# Side-chain swaps in a nanobody designed against a DUF4351 protein

The starting design was a 126-residue nanobody, modelled against an acidic, mostly helical surface of a DUF4351 domain-containing protein from Cyanophyceae. All structures and binding outcomes described here were predicted by computation, and none came from an assay.

Target sequence, possibly a single domain: MKLSPLFSQRLEEATQSGKQEGRREILENLLVFRFGQLDDQLEVIIEQIMELPKEDLNRLILKLSSLSRDELLARFGGKN

Starting nanobody: QVQLQESGGGLVAAGGSLRLSCAASGNISSFNMLGWYRQAPGKERELVASIYSQGGIYYADSVKGRFTISRDNAKNTVYLAMASLKPEDTAVYYCAAAYRTLIGGPGLIVRSKYYWGQGTQVTVSS

The predicted pose of the binder on its target:
Amino acid sequence: MKLSPLFSQRLEEATQSGKQEGRREILENLLVFRFGQLDDQLEVIIEQIMELPKEDLNRLILKLSSLSRDELLARFGGKN
Amino acid sequence: QVQLQESGGGLVAAGGSLRLSCAASGNISSFNMLGWYRQAPGKERELVASIYSQGGIYYADSVKGRFTISRDNAKNTVYLAMASLKPEDTAVYYCAAAYRTLIGGPGLIVRSKYYWGQGTQVTVSS
Repeated sequence: MKLSPLFSQRLEEATQSGKQEGRREILENLLVFRFGQLDDQLEVIIEQIMELPKEDLNRLILKLSSLSRDELLARFGGKN
Repeated sequence: QVQLQESGGGLVAAGGSLRLSCAASGNISSFNMLGWYRQAPGKERELVASIYSQGGIYYADSVKGRFTISRDNAKNTVYLAMASLKPEDTAVYYCAAAYRTLIGGPGLIVRSKYYWGQGTQVTVSS
């Protein structure tokens, strides 16, 4: 599934601005859209994801629709 | 309006300990996130540790095992206990708090509002 054109434009704008707060908010919205709410496990995953280099963060966000909650937890949730 | 005031910074020798406190003017139980950021000269501000409304805790890799975040809701205070301090921990430390609102209905749009303290200097000498 692809993200809407408006959402893709918002992601690009946040990335071009360089503001970490904007990227975090987009990620929060995607996770709430995908999983309904942000529980503490997802909150910690957000912090792990925000440590990624900008290009890796952007690639992850674009692929988020194809990753399950368990895949995200496996990639990030055990690191801390 | 919420105000955050840090205290407990200072000069400490490498290997030493400090405990930072952050007193809030608002009810800290209303925030979904309470945390500590730091900024060293010439570097970007980075998240050091955070605690979430349901008890989840995050530590940056650089401080895990040495720093402990905690909160006391009755005293409206967030703490950062720092042990085994290194010269690389030298920075201004900022208390932060955030809450979320949902705009347009449940699960549609998340907006986060952040509040920041004025910062407290921590200097670790070798």

Residues are numbered sequentially along each chain, without an antibody scheme. In the binder's CDR2, Q54, G55 and G56 formed backbone hydrogen bonds with target D40. Y52 rested against target E43, while Y58 lay on target E47 and hydrogen-bonded to E51. Framework L47 also touched target E47, and framework D61 sat near the similarly charged E51.

In CDR3, R100 formed salt bridges with target E28 and E43, V110 met target N29 and V32, and S112 hydrogen-bonded to target E25 and E28. Each variant was made from, and compared with, the best design so far, called the reference.

## 1. P106G in CDR3

P106G was expected to leave binding about unchanged. Neither proline nor the more flexible glycine made lasting contact with the target, although the pose shifted. The starting design remained the reference.

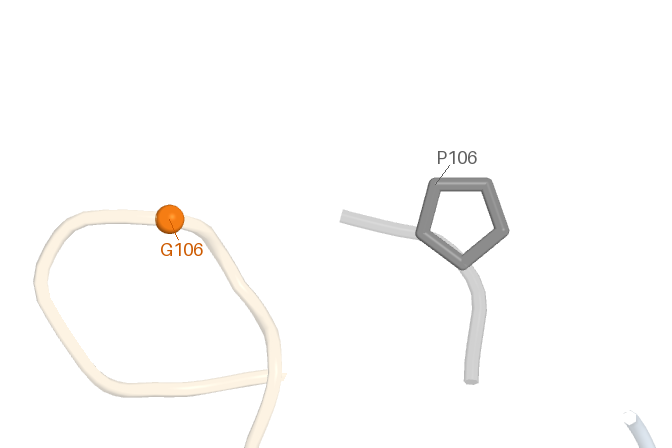
P106G, with the old binder laid onto the new pose, the old residue gray and the new orange; target residues, blue elsewhere, were too distant to draw. Throughout, dashed lines are the polar contacts of just the one model drawn; the text follows the consensus of the predictions, so the two can differ.

## 2. G56H in CDR2

The G56H variant was predicted to bind more strongly. Histidine kept glycine's backbone hydrogen bond to target D40, added another hydrogen bond and settled against that residue, as suits a polar ring beside a carboxylate. The pose also shifted, bringing binder R100 into closer contact with target E43. G56H was carried forward.

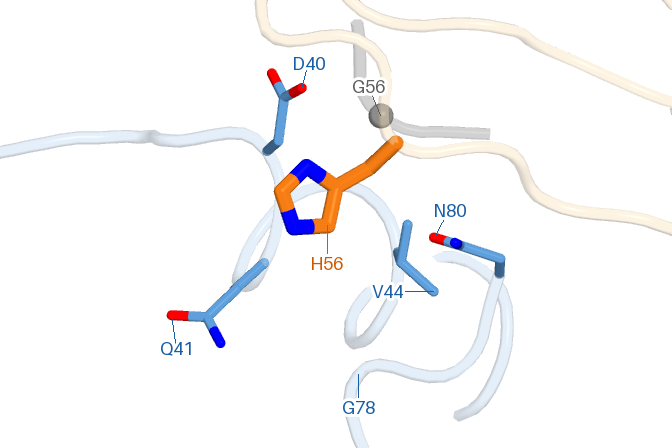
G56H with target D40, Q41, V44, G78 and N80.

## 3. Y52H in CDR2

Our model estimated that Y52H greatly diminished binding. Tyrosine had lain across target D40, E43 and V44, whereas the variant could not be placed reliably. The smaller, more polar ring may have covered this patch too poorly.

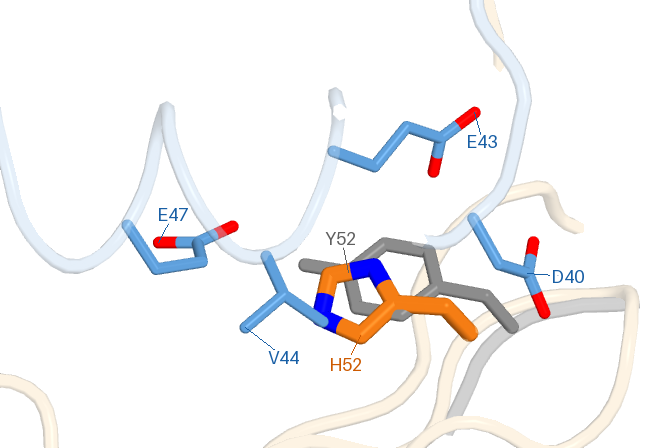
Y52H with target D40, E43, V44 and E47.

## 4. R100W in CDR3

In our computational screen, R100W was predicted to weaken binding severely. Arginine had paired with target E28 and E43, and with tryptophan no dependable pose emerged. A bulky, neutral ring cannot form salt bridges, which likely explained the loss.

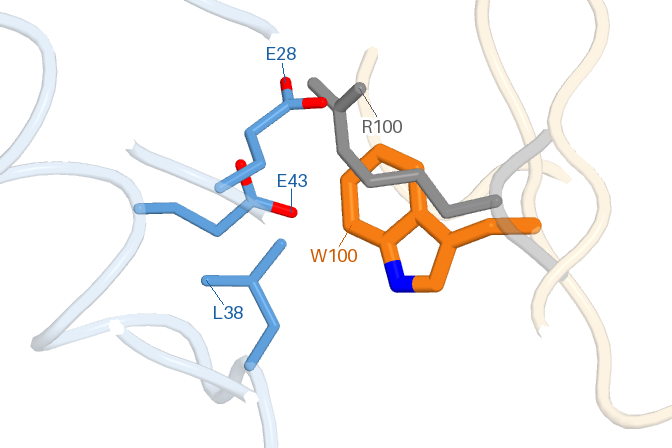
R100W laid onto the reference pose, with target E28, L38 and E43.

## 5. Q54N in CDR2

With Q54N applied, binding was expected to weaken sharply. Glutamine had leaned on target D40 and shared a backbone hydrogen bond with it, but the variant's placement was uncertain. Asparagine carries the same amide on a shorter chain, so lost reach or altered loop shape may have been responsible.

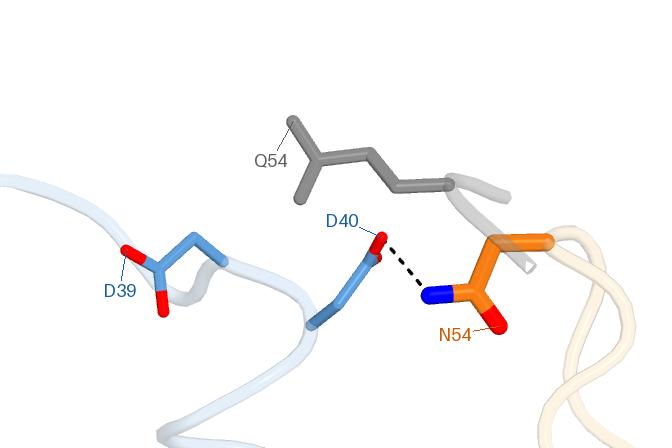
Q54N beside target D39 and D40.

## 6. Y114A in CDR3

The likely effect of Y114A was much weaker predicted binding. Tyrosine had only grazed target R24 and E28, yet alanine left the complex without a credible arrangement. Such light contacts did not explain so large a loss; the ring perhaps supported CDR3 itself.

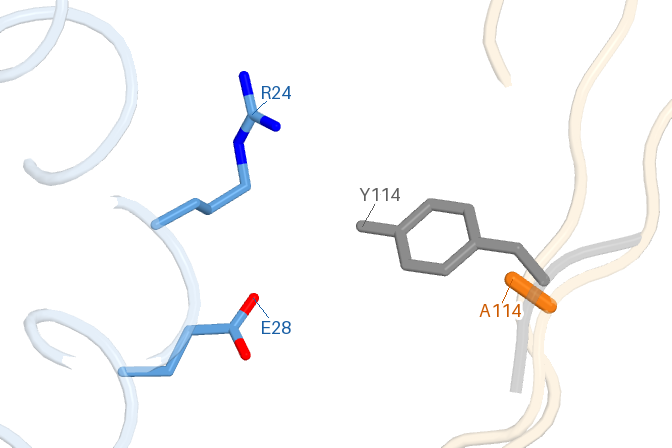
Y114A laid onto the reference pose, with target R24 and E28.

## 7. Y58F in CDR2

The Y58F variant was predicted to bind more tightly. Removing the hydroxyl cost the hydrogen bond to target E51, but the ring still lay along V44, E47, Q48 and E51. The ring thus seemed to be the useful part, and the hydroxyl may not have repaid the cost of shedding water. Y58F joined G56H in the reference.

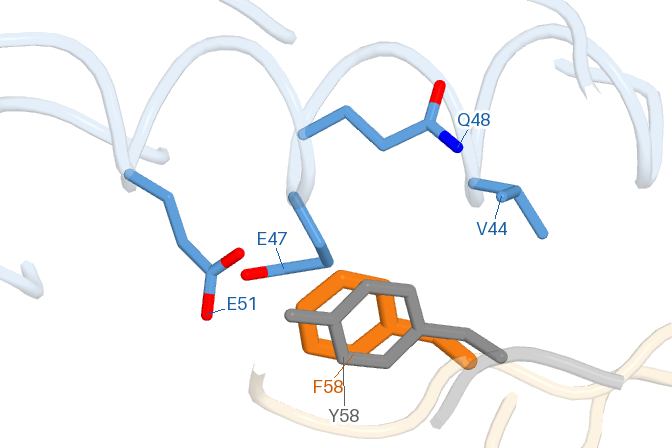
Y58F with target V44, E47, Q48 and E51.

## 8. F58R in CDR2

By our model's estimate, F58R reduced binding greatly. Phenylalanine's contacts with target V44, E47, Q48 and E51 gave way to an unresolved pose. Despite its glutamates, this stretch of helix appeared to prefer a flat, nonpolar partner to a positive charge.

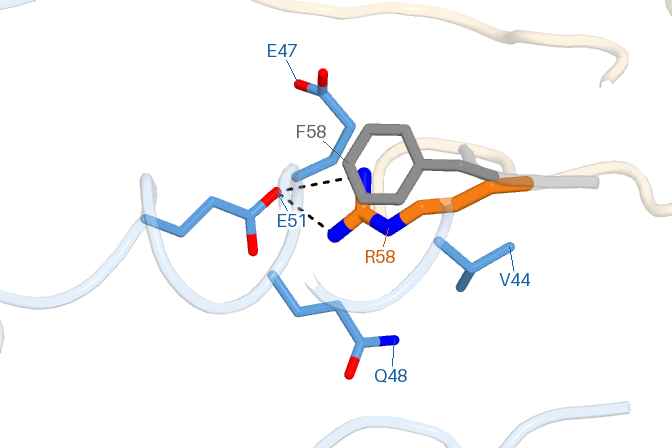
F58R with target V44, E47, Q48 and E51.

## 9. G55S in CDR2

The screen predicted that G55S would weaken binding markedly. Glycine had made a backbone hydrogen bond to target D40, and the serine variant had no trustworthy placement. Glycine allows backbone angles that most residues resist, and this turn may have needed them.

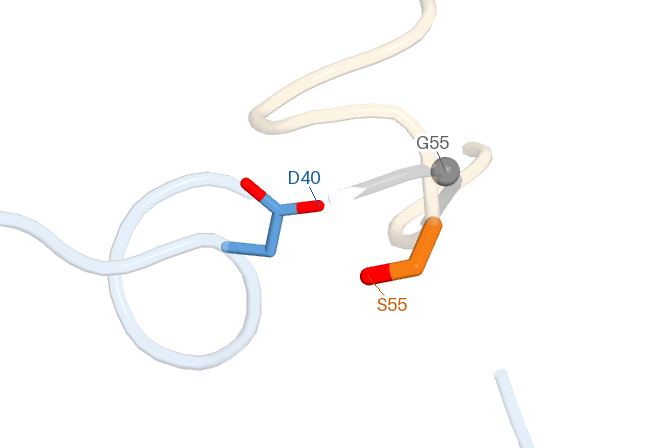
G55S laid onto the reference pose, with target D40.

## 10. A98K in CDR3

Once A98K was applied, binding was expected to strengthen. Alanine had made no persistent contact, whereas lysine formed salt bridges with target E28 and E43. Its length and charge evidently suited the acidic site already engaged by binder R100. A98K entered the reference alongside G56H and Y58F.

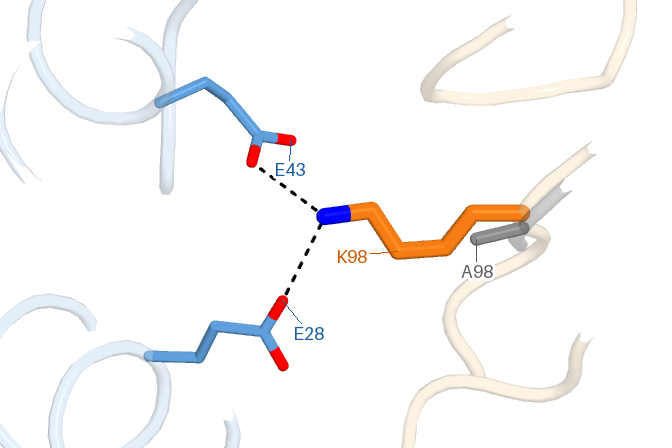
A98K with target E28 and E43.

## 11. Y114R in CDR3

Y114R was expected to weaken binding considerably. Tyrosine had brushed target E21 and R24; arginine paired with E28 but brought its charge near the positive R24. Some contacts formed elsewhere, while binder S53 and I109 lost backbone hydrogen bonds and L108 left target E25. Repulsion may have contributed, but alanine's poor showing suggested that losing the ring mattered too.

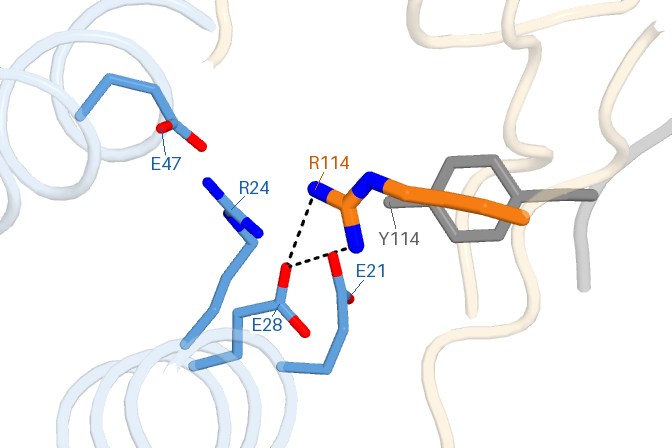
Y114R with target E21, R24, E28 and E47.

## 12. Y52K in CDR2

The Y52K variant was predicted to bind far less strongly. Tyrosine had covered target D40, E43 and V44, and lysine yielded no convincing complex despite its complementary charge. Together with Y52H, this pointed to a need for a broad aromatic surface.

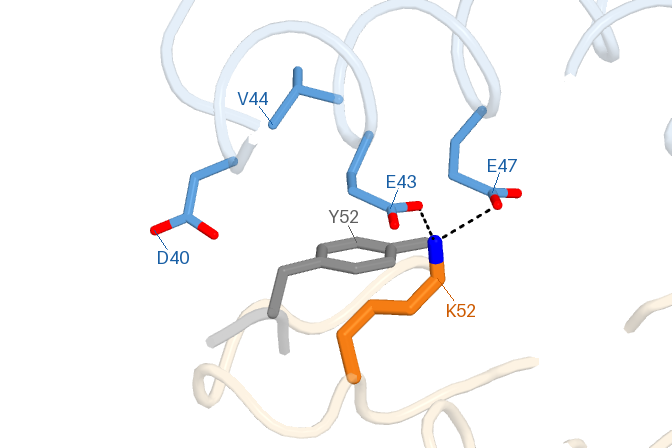
Y52K with target D40, E43, V44 and E47.

## 13. F58M in CDR2

Our model estimated a large drop in binding for F58M. Methionine retained contact with target V44, E47, Q48 and N80 but not E51. New framework contacts appeared at target Q20 and R24, while losses included binder R100's salt bridge to E28 and binder D61's backbone hydrogen bond to E51. A flexible nonpolar chain seemingly could not seat the binder as a ring did.

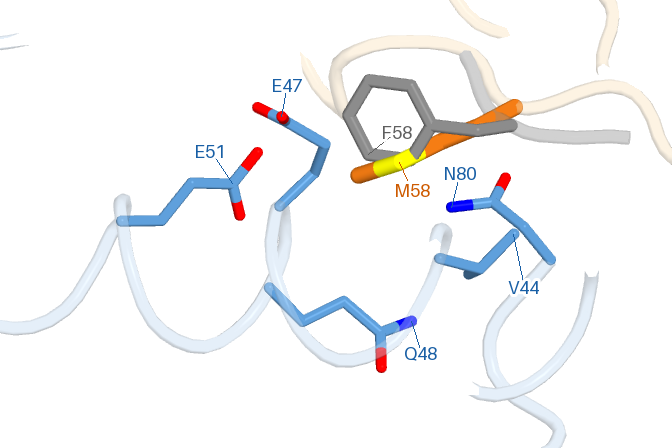
F58M with target V44, E47, Q48, E51 and N80.

## 14. I109Q in CDR3

In the screen, I109Q was predicted to leave binding much the same. Isoleucine had touched target V32 and F33 and made a backbone hydrogen bond to N29, whereas glutamine only skimmed N29. Binder V110 gained contact with target E28, perhaps compensating. The swap was not carried forward.

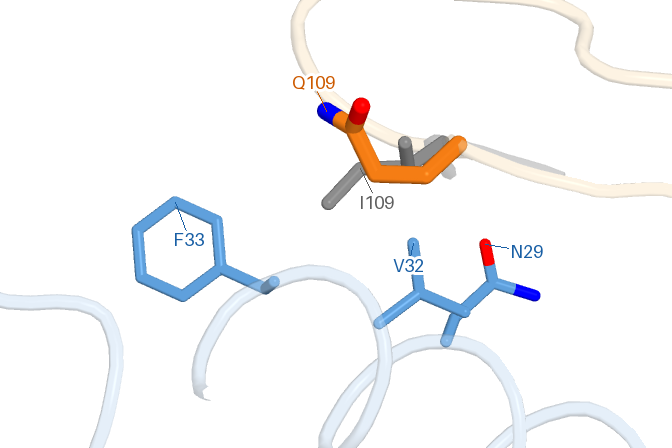
I109Q with target N29, V32 and F33.

## 15. K98H in CDR3

With K98H in place, binding was expected to fall steeply. Lysine's salt bridges to target E28 and E43 were replaced by glancing contact with R24 and E28, and other contacts rearranged across the interface. Histidine, shorter and mostly neutral, presumably lacked both the reach and the charge for this site.

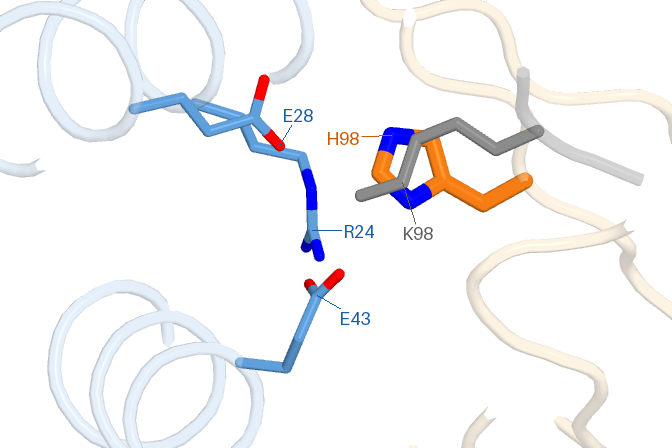
K98H with target R24, E28 and E43.

## 16. G55N in CDR2

The best estimate was that G55N weakened modelled binding. The backbone hydrogen bond to target D40 survived, but binder L108 lost contact with target E25, and I109 with target N29 and F33. Asparagine adopts glycine-like backbone angles more readily than serine, which may explain its milder penalty.

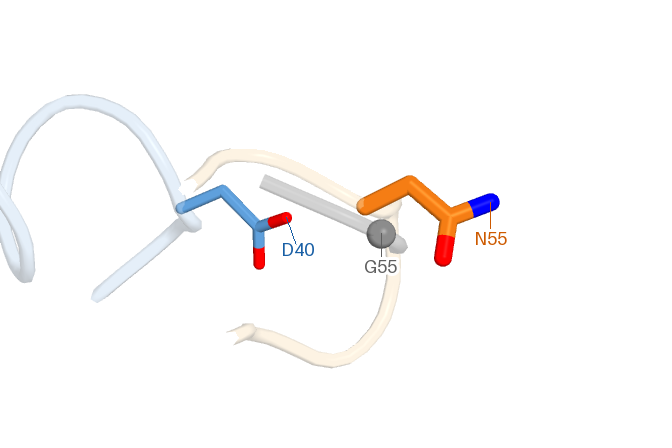
G55N beside target D40.

## 17. Y59D in CDR2

The Y59D variant was predicted to bind less strongly. Tyrosine had formed a backbone hydrogen bond with target N80, while aspartate scarcely reached target E51. Salt bridges from binder K98 to target E43 and binder R111 to target E25 also disappeared. Added negative charge near an acidic surface may have unsettled the fit.

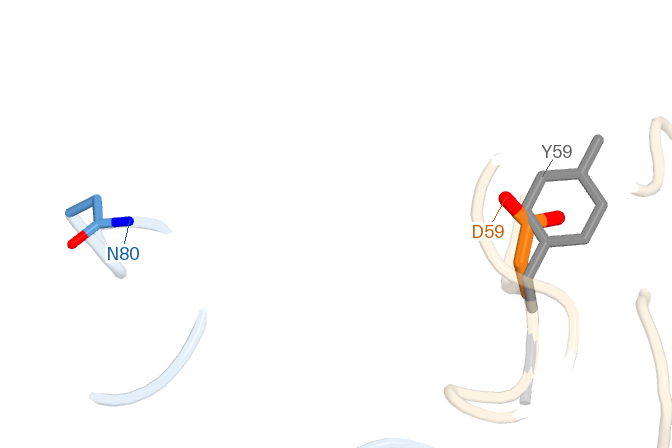
Y59D beside target N80.

## The final design and what the target favored

The best design combined G56H, Y58F and A98K. It was predicted to bind far better than the start, and its interface was modelled with confidence.

Final nanobody: QVQLQESGGGLVAAGGSLRLSCAASGNISSFNMLGWYRQAPGKERELVASIYSQGHIFYADSVKGRFTISRDNAKNTVYLAMASLKPEDTAVYYCAAKYRTLIGGPGLIVRSKYYWGQGTQVTVSS

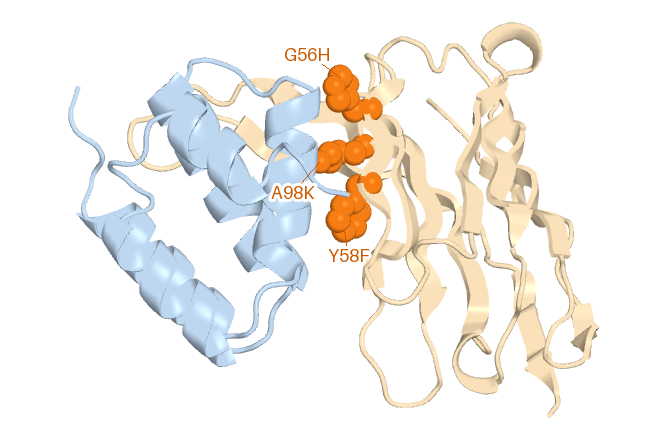
The final complex, with the target pale blue, the binder pale orange and the side chains from G56H, Y58F and A98K as orange spheres.

The predictions favored long, positive side chains at binder positions 98 and 100, where lysine and arginine shared target E28 and E43. Around target D40, they favored a CDR2 turn rich in backbone hydrogen bonds, with glutamine at 54, glycine at 55 and histidine at 56. The adjoining target helix was best served by aromatic rings, tyrosine at binder position 52 and phenylalanine at 58. Binder residues 108 to 112 lined the target helix from E25 to F33, with position 109 tolerating glutamine, and binder Y114 was worth keeping despite its faint contacts.

The predictions disfavored neutral replacements at binder positions 98 and 100, a shorter amide at 54, either side chain tried at 55, and aspartate at 59. They also disfavored exchanging the rings at 52, 58 or 114 for smaller, flexible or charged groups. Even on this acidic target, added positive charge improved predicted binding only where it reached carboxylates without displacing an aromatic ring.